An aspartate set among the leucines and isoleucine of a helix is the most distinctive residue of this site on UPF0102 protein UT91_C0001G0083, from the Parcubacteria group. Facing it is an 80-residue minibinder. The structures and binding effects here are computed, so treat them as plausible guesses rather than measurements.

Target sequence: MLGQNKKIGKWGEQLAKDFLIKAGYQVIADNWTRKIGEIDLVAIKDNDIVFVEVKTRSTPFCGWGEEAVNHAKKKKISLLIDRYLLEEKKYQDFFPRFDIIIVELISLTPKFIHYENVLLT

Starting binder: MSRRDSSAAKSPFDLEIDAIVASGGLSDDEAYRLLSALLPRVVAAIAATSDEESRRILFRSHWRARIWILIYARRRRRRR

A model of the two together, with the target as the first chain:
Amino acid sequence: MLGQNKKIGKWGEQLAKDFLIKAGYQVIADNWTRKIGEIDLVAIKDNDIVFVEVKTRSTPFCGWGEEAVNHAKKKKISLLIDRYLLEEKKYQDFFPRFDIIIVELISLTPKFIHYENVLLT
Amino acid sequence: MSRRDSSAAKSPFDLEIDAIVASGGLSDDEAYRLLSALLPRVVAAIAATSDEESRRILFRSHWRARIWILIYARRRRRRR
Repeated sequence: MLGQNKKIGKWGEQLAKDFLIKAGYQVIADNWTRKIGEIDLVAIKDNDIVFVEVKTRSTPFCGWGEEAVNHAKKKKISLLIDRYLLEEKKYQDFFPRFDIIIVELISLTPKFIHYENVLLT
Repeated sequence: MSRRDSSAAKSPFDLEIDAIVASGGLSDDEAYRLLSALLPRVVAAIAATSDEESRRILFRSHWRARIWILIYARRRRRRR
């Protein structure tokens, strides 16, 4: 089960990436990793730079969304976004936001729930 | 630029950030403290705003402030 969850999670991240591309985003980084953690996806569209947390679920569960990322994770994500923008100066004039994408693999066809502009406070 | 008017894309907090950063009379420690005090006000404004474009602009103000805080924090450490 744990080995399958890792593969399911990685597959969910690829599906989320493809979903964003079809929606007109340019994905500029995936699995962006520093000592304190990882950003799953970084994408741009127009003048927005979007930092994405991907959550893959294989069972029905209510309450995912902003609540799917706990306070400790949100704080870590905020620090990672700070680091990304400090390092990648060309995006500092973009409009940053944090999104959560839920990838549902319950049926044969993946379903996506895209929460935009999730507050990290 | 995109479809958004860049002259209309500033919040009042952006003006405060610009004033702090452009000031020649502030020490790095003073600038750090002023930006750190600004940040909770931006967070509160985001929470109070329902308009999508205003919220988008405030998010950028939020991250601009955070980046300058990090820049000044690094400058403070180099002066030790």

That aspartate is target D82, and the binder meets it with its fourth helix. Binder R66 forms a salt bridge with D82, while W63, I67, L70 and I71 lie against the same target helix. Earlier in the binder helix, R56, F59 and R60 reach the target's neighboring strands and loops. Each trial alters the reference, meaning the best design so far, and is compared with it.

Trial 1. Binder R55 grazes target N117 and L119, and binder H62 has no lasting contact. Is R55Q+H62Y better, worse or a tie?

Result: Better, by prediction, and it becomes the reference. Q55 makes no stable contact, while Y62 rests on target T121. The larger ring may extend the interface, though neither change is tested alone.

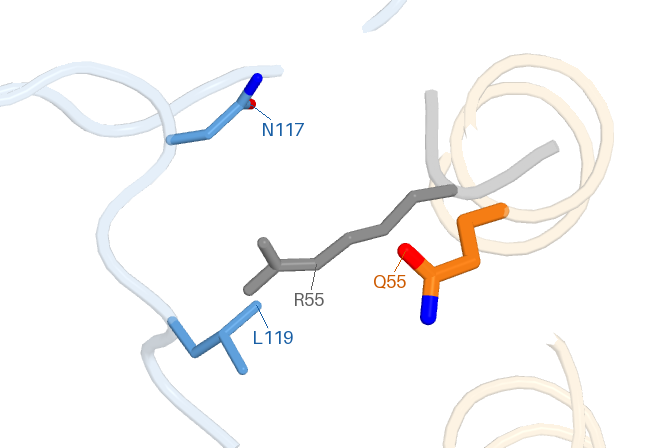
R55Q beside target N117 and L119, with the old side chain gray, the new one orange and target residues blue. Dashes in these pictures mark polar contacts in a single prediction; the description keeps to bonds found in a majority of the models.

Trial 2. S7, in the binder's first helix, brushes target D93 and F95. Does S7N improve, impair or maintain binding?

Result: It likely maintains predicted binding, and the reference stands. N7 loses those light contacts, which suggests they contribute little.

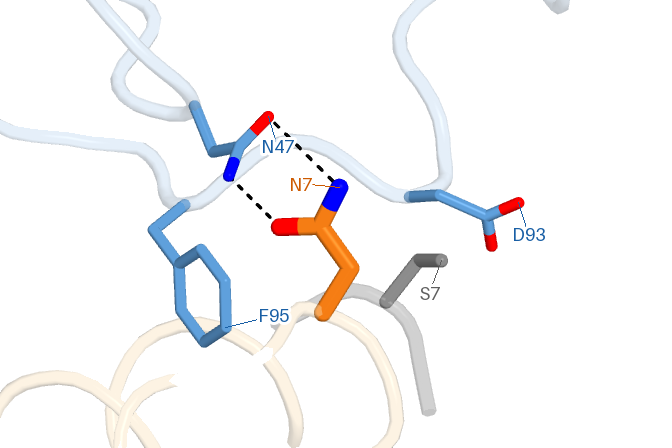
S7N with target N47, D93 and F95.

Trial 3. Binder R56 forms a salt bridge with target D48 and lies against F95. Is R56M positive, negative or null for affinity?

Result: Strongly negative in the prediction, and the binder can no longer be placed reliably. Methionine keeps a long, flexible chain but has no charge, so losing the pairing with target D48 is the probable cause.

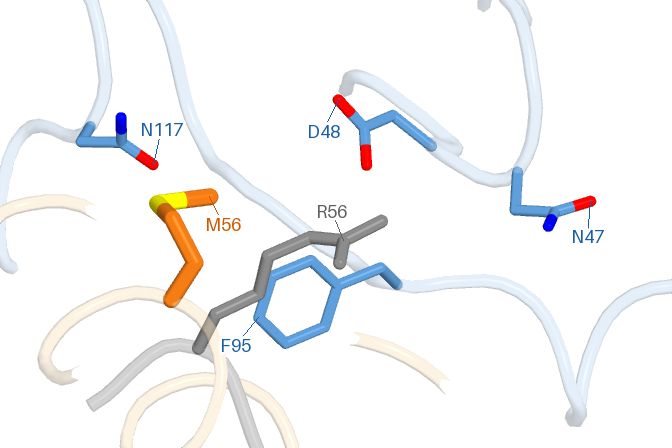
R56M with target N47, D48, F95 and N117.

Trial 4. Binder S2 sits in a loop without a lasting target contact, and S7 lightly touches target D93 and F95. Would S2H+S7Y be worth keeping?

Result: Not especially; predicted binding barely changes, and both serines stay. H2 remains unengaged, while Y7 settles against target N47. An added contact at the rim need not bring a gain.

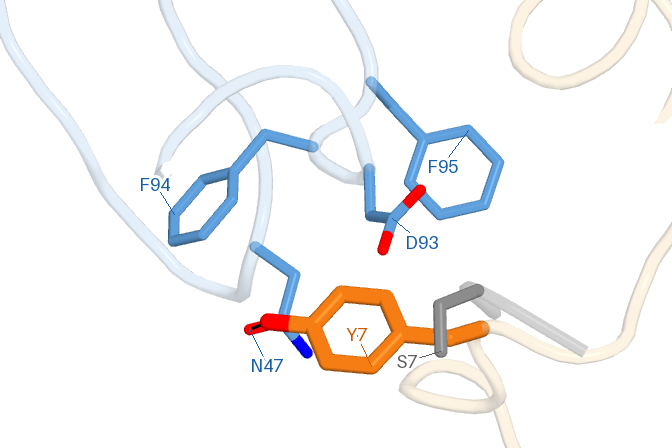
S7Y with target N47, D93, F94 and F95.

Trial 5. Binder S2 still has no regular partner on the target. Is S2T better, worse or a tie?

Result: A predicted tie, so the reference holds. Threonine adds a methyl group, but it too finds no partner, which probably explains the indifference.

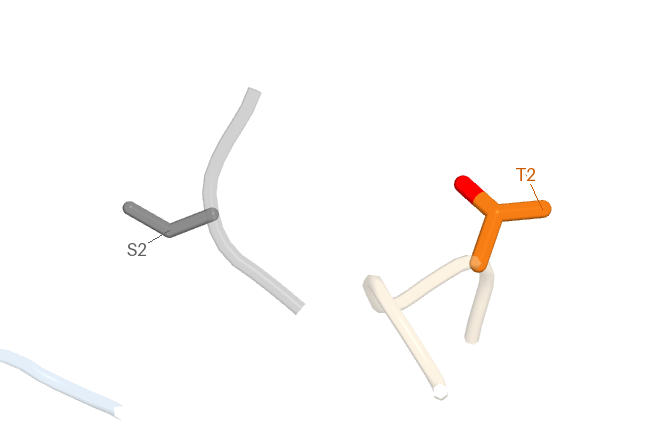
S2T, with the old binder laid onto the new pose and no target residue near enough to draw.

Trial 6. Binder L70 rests on target D82, binder R74 skims target L86, and binder S2 is unengaged. Does S2V+L70N+R74E improve, impair or maintain binding?

Result: It likely impairs binding severely, with no dependable arrangement predicted. Asparagine is more polar than leucine and less suited to a helix, and glutamate brings negative charge toward the helix bearing target D82. Either could hurt, but the three changes cannot be separated.

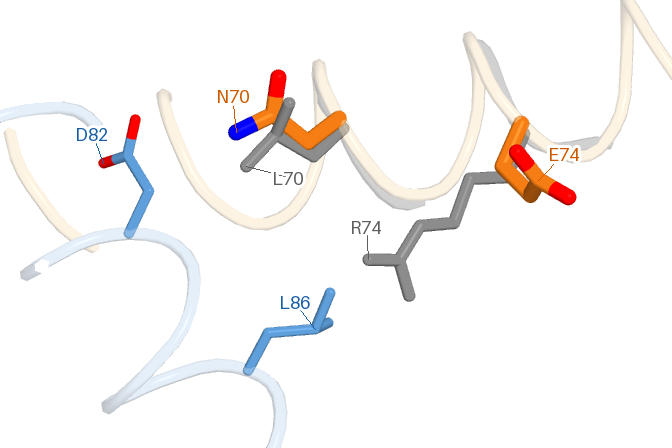
L70N and R74E laid onto the earlier design's pose, with target D82 and L86.

Trial 7. Binder I67 nestles against target L85 and L86, and binder L70 meets target D82. Is I67Y+L70R positive, negative or null for affinity?

Result: Predicted to be sharply negative, leaving the binder's position uncertain. Arginine might seem a natural partner for an aspartate, but both changes put larger side chains on the contact face and may crowd it. This trial alone cannot assign the blame.

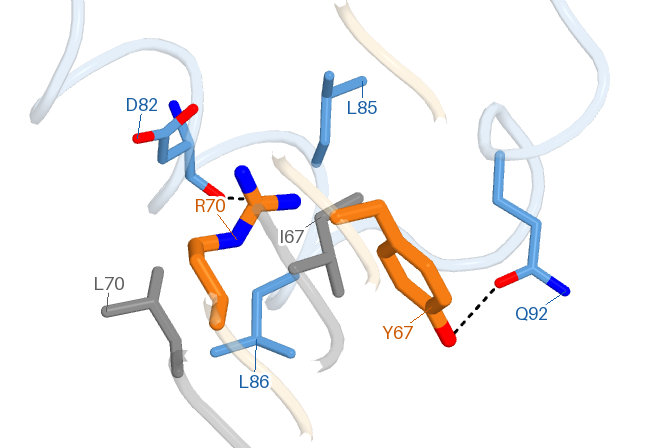
I67Y+L70R with target D82, L85, L86 and Q92.

Trial 8. Would I67Y alone, replacing the binder isoleucine that touches target L85 and L86, be worth keeping?

Result: No, predicted binding declines steeply, again without a trustworthy placement. Tyrosine is enough to do the damage, probably because its ring is too bulky against the two leucines. The effect of L70R remains unknown.

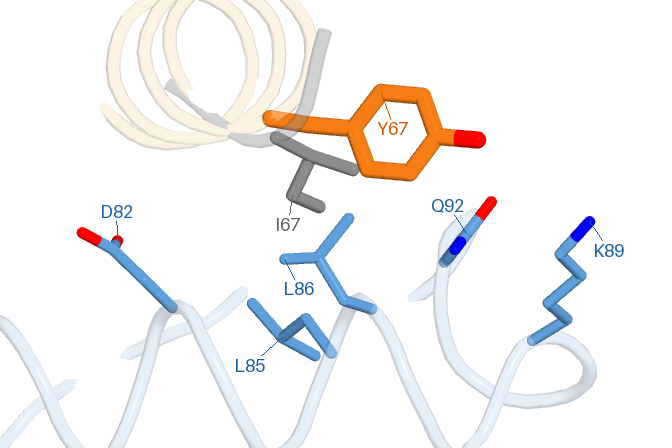
I67Y with target D82, L85, L86, K89 and Q92.

Trial 9. I67V shortens the same binder side chain, against target L85 and L86, by one carbon. Better, worse or a tie?

Result: Better, as modelled, and V67 enters the reference. It keeps both leucine contacts, and binder R60 now leans on target F94. A smaller nonpolar group may let the helix seat more comfortably, which also fits the loss with tyrosine.

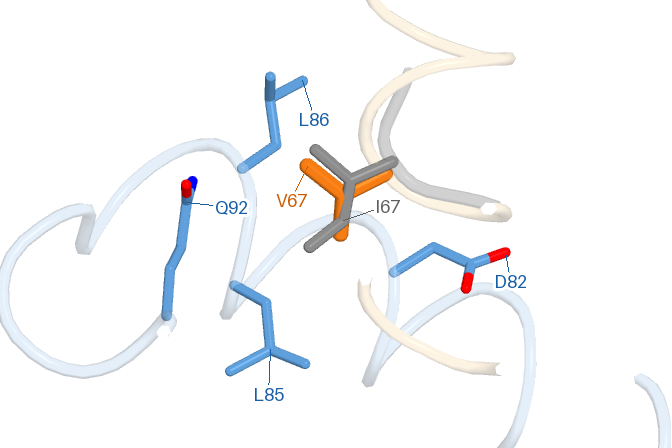
I67V with target D82, L85, L86 and Q92.

Trial 10. Binder W63 sits among target S78, I81, D82, L85, P96 and L120. Does W63F improve, impair or maintain binding?

Result: It likely improves predicted binding, by a wide margin, and is carried forward. F63 keeps all those partners except L120, while binder F59 shifts from target L119 to L120 and T121. The smaller ring seems to fit this largely nonpolar pocket better.

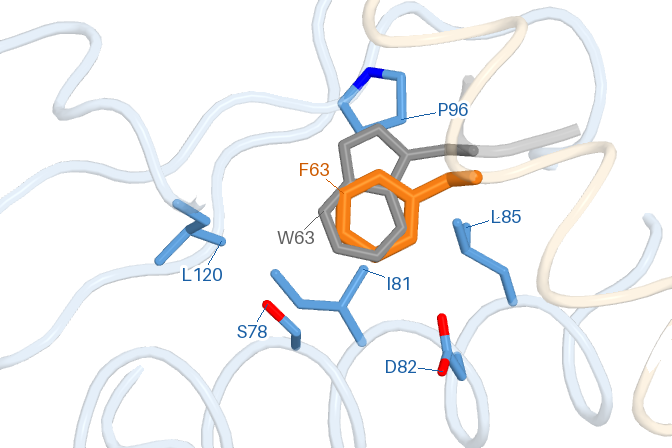
W63F with target S78, I81, D82, L85, P96 and L120.

Trial 11. Binder A9, in a loop, grazes target F95; I46, in the binder's third helix, grazes target T121; and binder I71 presses on target L86. Is A9V+I46D+I71V positive, negative or null for affinity?

Result: Negative, by prediction, so it is dropped. V9 has no lasting contact, D46 still skims target T121, and V71 only just reaches target L86. Looser packing at 71 or a new charge at 46 could be responsible, but no change is isolated.

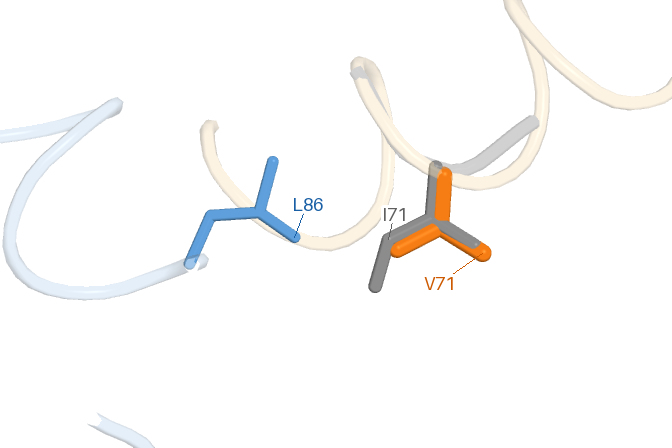
I71V with target L86.

Trial 12. Binder S7 brushes target N47, D93 and F95; binder R56 engages target D48 and F95; and binder V67 touches target D82, L85 and L86. Would S7W+R56M+V67F be worth keeping?

Result: No, expected binding falls heavily, and no convincing complex emerges. R56M is already damaging alone, and F67 may crowd the interface as tyrosine seems to. The part played by W7 cannot be told.

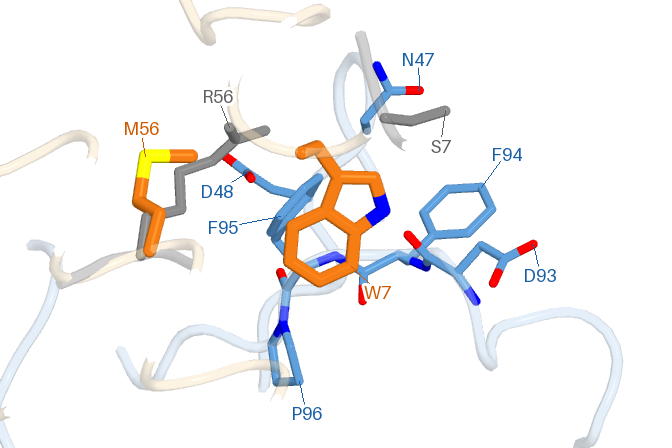
S7W and R56M laid onto the earlier design's pose, with target N47, D48 and D93 through P96.

Trial 13. Binder K10 lies in a loop and holds no contact with the target. Is K10R better, worse or a tie?

Result: A computed tie, and K10 stays. Arginine preserves the charge and likewise finds no stable partner, so the interface presumably feels little difference.

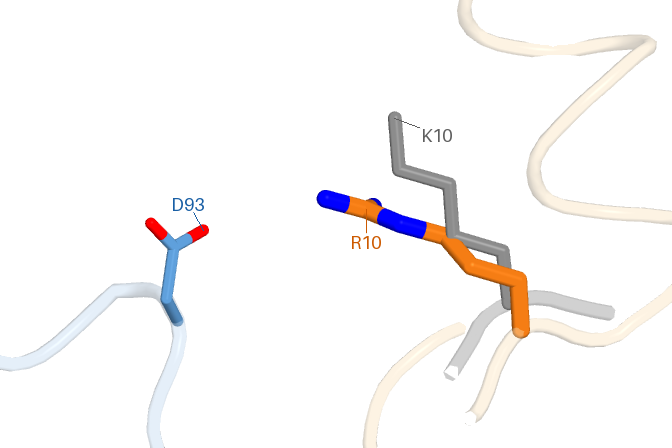
K10R with target D93.

Trial 14. Binder F63 is surrounded by target S78, I81, D82, L85 and P96, while binder S7 skims target N47, D93 and F95. Does S7F+F63A improve, impair or maintain binding?

Result: It likely impairs modelled binding, and greatly. A63 scarcely reaches target L85 and P96, and binder F59 loses target L120 and T121. This happens even though F7 lies against target N47, D93 and F94, and binder S6 gains a hydrogen bond to N47. Emptying the pocket is the likelier cause, although F63A is not tested alone.

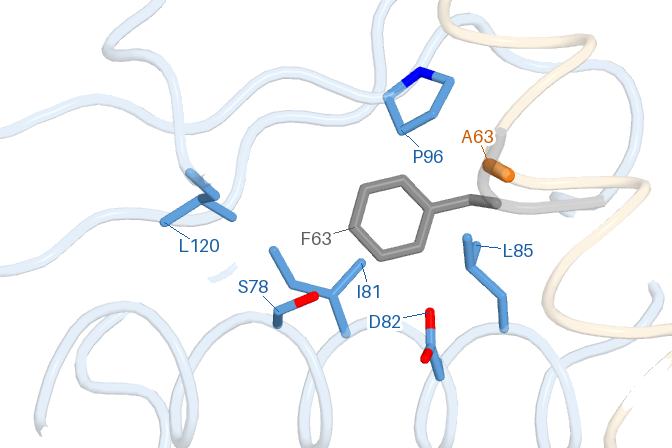
F63A with target S78, I81, D82, L85, P96 and L120.

Trial 15. T49, in a binder loop, has no persistent target contact. Is T49V positive, negative or null for affinity?

Result: Most likely null for predicted affinity, so the reference is unchanged. V49 is equally unengaged. Binder V67 loses contact with target L85, at no evident cost.

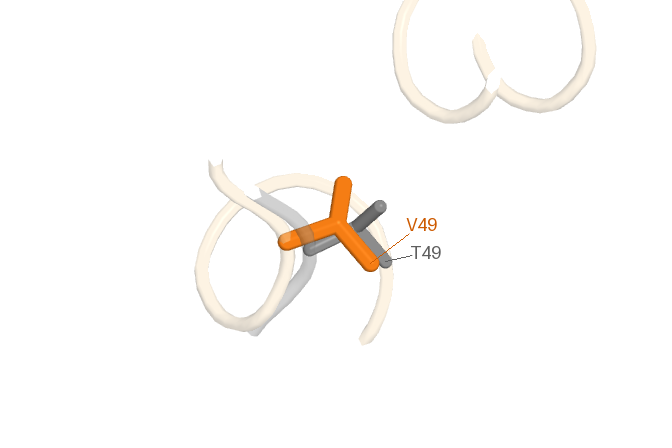
T49V, with no target residue close enough to draw.

Trial 16. Binder F63 fills the pocket by target I81, L85 and P96; binder R66 pairs with target D82; and binder R74 sits near the like charge of target R83. Would F63H+R66E+R74M be worth keeping?

Result: No, computed binding drops drastically, and the binder has no reliable position. Histidine makes the pocket's occupant more polar, and E66 would face another negative charge at target D82. These probably outweigh any repulsion relieved by M74, though the individual effects are unresolved.

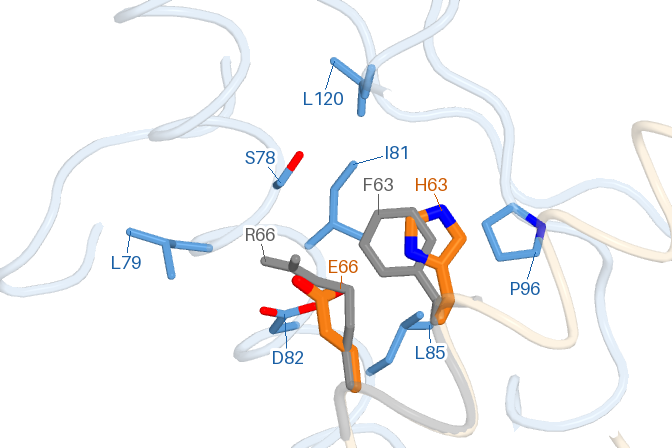
F63H and R66E laid onto the earlier design's pose, with target residues including I81, D82, L85 and P96.

Trial 17. On the binder's fourth helix, S54 has no regular partner, F59 rests on target L120 and T121, and L70 rests on target D82. Is S54Q+F59V+L70I better, worse or a tie?

Result: Better in the prediction, and all three join the reference. Q54 stays unengaged, V59 only brushes target P96 and L119, and I70 keeps target D82. Binder Q55 now hydrogen bonds to target N117 and lies against L119, while binder F63 and V67 lose target D82 and L85, respectively. Less bulk at 59 may let Q55 approach, but the credit belongs to the set.

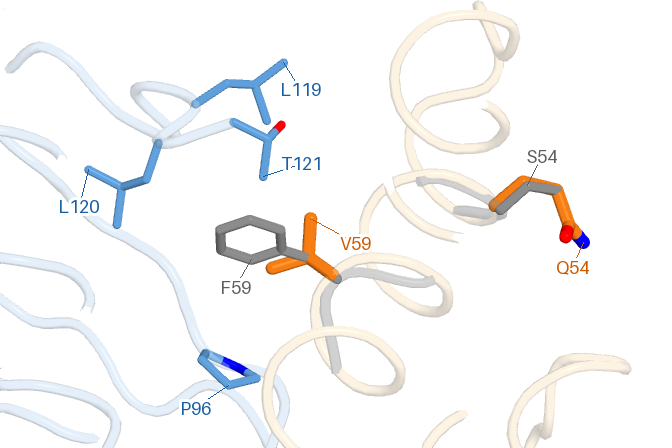
F59V and S54Q with target P96, L119, L120 and T121.

Trial 18. Binder S7 now lightly touches target N47 and F95. Does S7A improve, impair or maintain binding?

Result: It likely maintains predicted binding and is not adopted. A7 sits against target N47, and the serine hydroxyl appears dispensable.

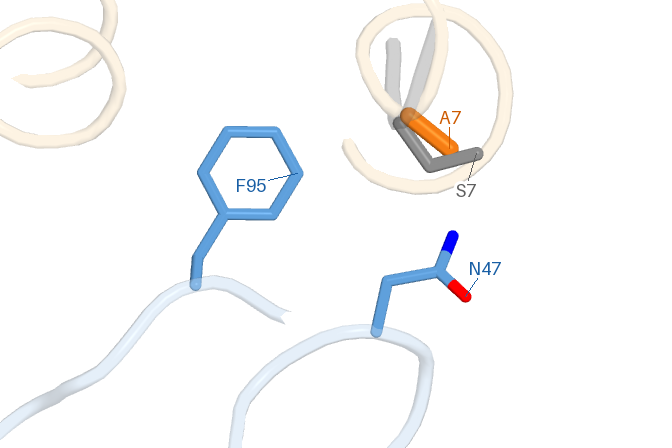
S7A with target N47 and F95.

Trial 19. Binder R66 lies along target D82 and forms a salt bridge with it. Is R66Y positive, negative or null for affinity?

Result: Strongly negative, as computed, with no credible placement of the binder. Tyrosine cannot supply the positive charge, so the lost salt bridge is a plausible cause, perhaps compounded by a rigid ring.

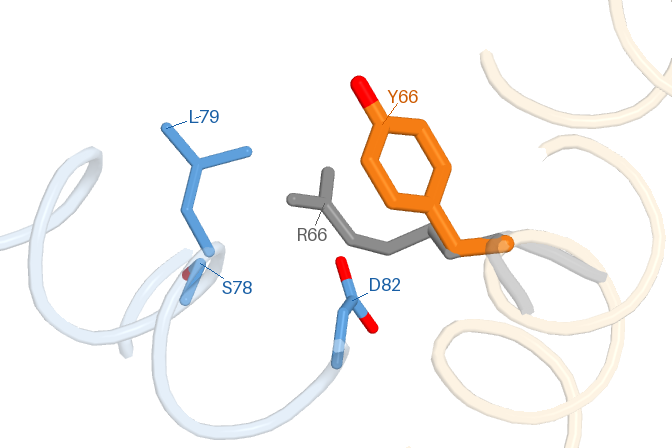
R66Y with target S78, L79 and D82.

The best design overall comes from trial 17 and carries S54Q+R55Q+F59V+H62Y+W63F+I67V+L70I. It is predicted to bind far better than the start, with a confidently modelled interface.

Final binder: MSRRDSSAAKSPFDLEIDAIVASGGLSDDEAYRLLSALLPRVVAAIAATSDEEQQRILVRSYFRARVWIIIYARRRRRRR

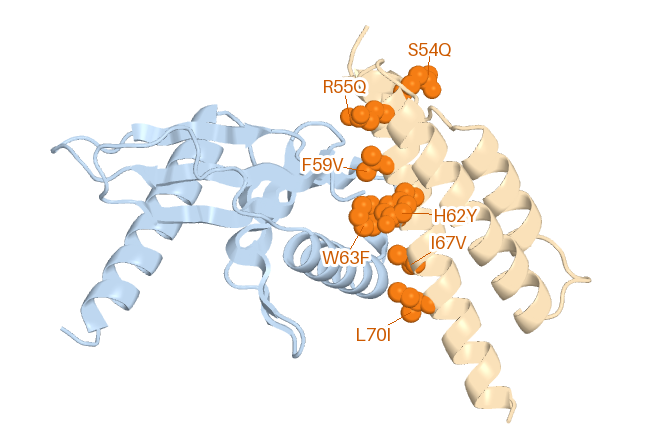
The whole final complex, with the target pale blue, the binder pale orange and side chains that differ from the start as orange spheres.

For this target, the predictions favor a binder helix with a nonpolar center flanked by arginines. Binder R56 pairs with target D48, and binder R66 with target D82; the uncharged replacement tried at each causes a large predicted loss. Between them, binder R60, never varied, lies along target D93 through P96 and hydrogen bonds to the D93 backbone.

At the center, they favor fit over bulk. Phenylalanine at binder position 63 suits the pocket of target S78, I81, L85 and P96 far better than tryptophan, and valine at 67 suits the surface by target L86 better than isoleucine. Binder I70 and I71 continue the packing against target D82 and L86. Binder Q55 reaches target N117 and L119, and binder Y62 reaches target T121, though these two, like V59 and I70, are supported only as parts of combined changes.

Changes confined to binder positions 2, 7, 10 and 49 offer no predicted gain. The things to avoid are removing either salt bridge and placing an aromatic ring at 67. On the less direct evidence of combined changes, the predictions also disfavor a tiny or polar residue at 63 and acidic residues facing the helix that carries target D82.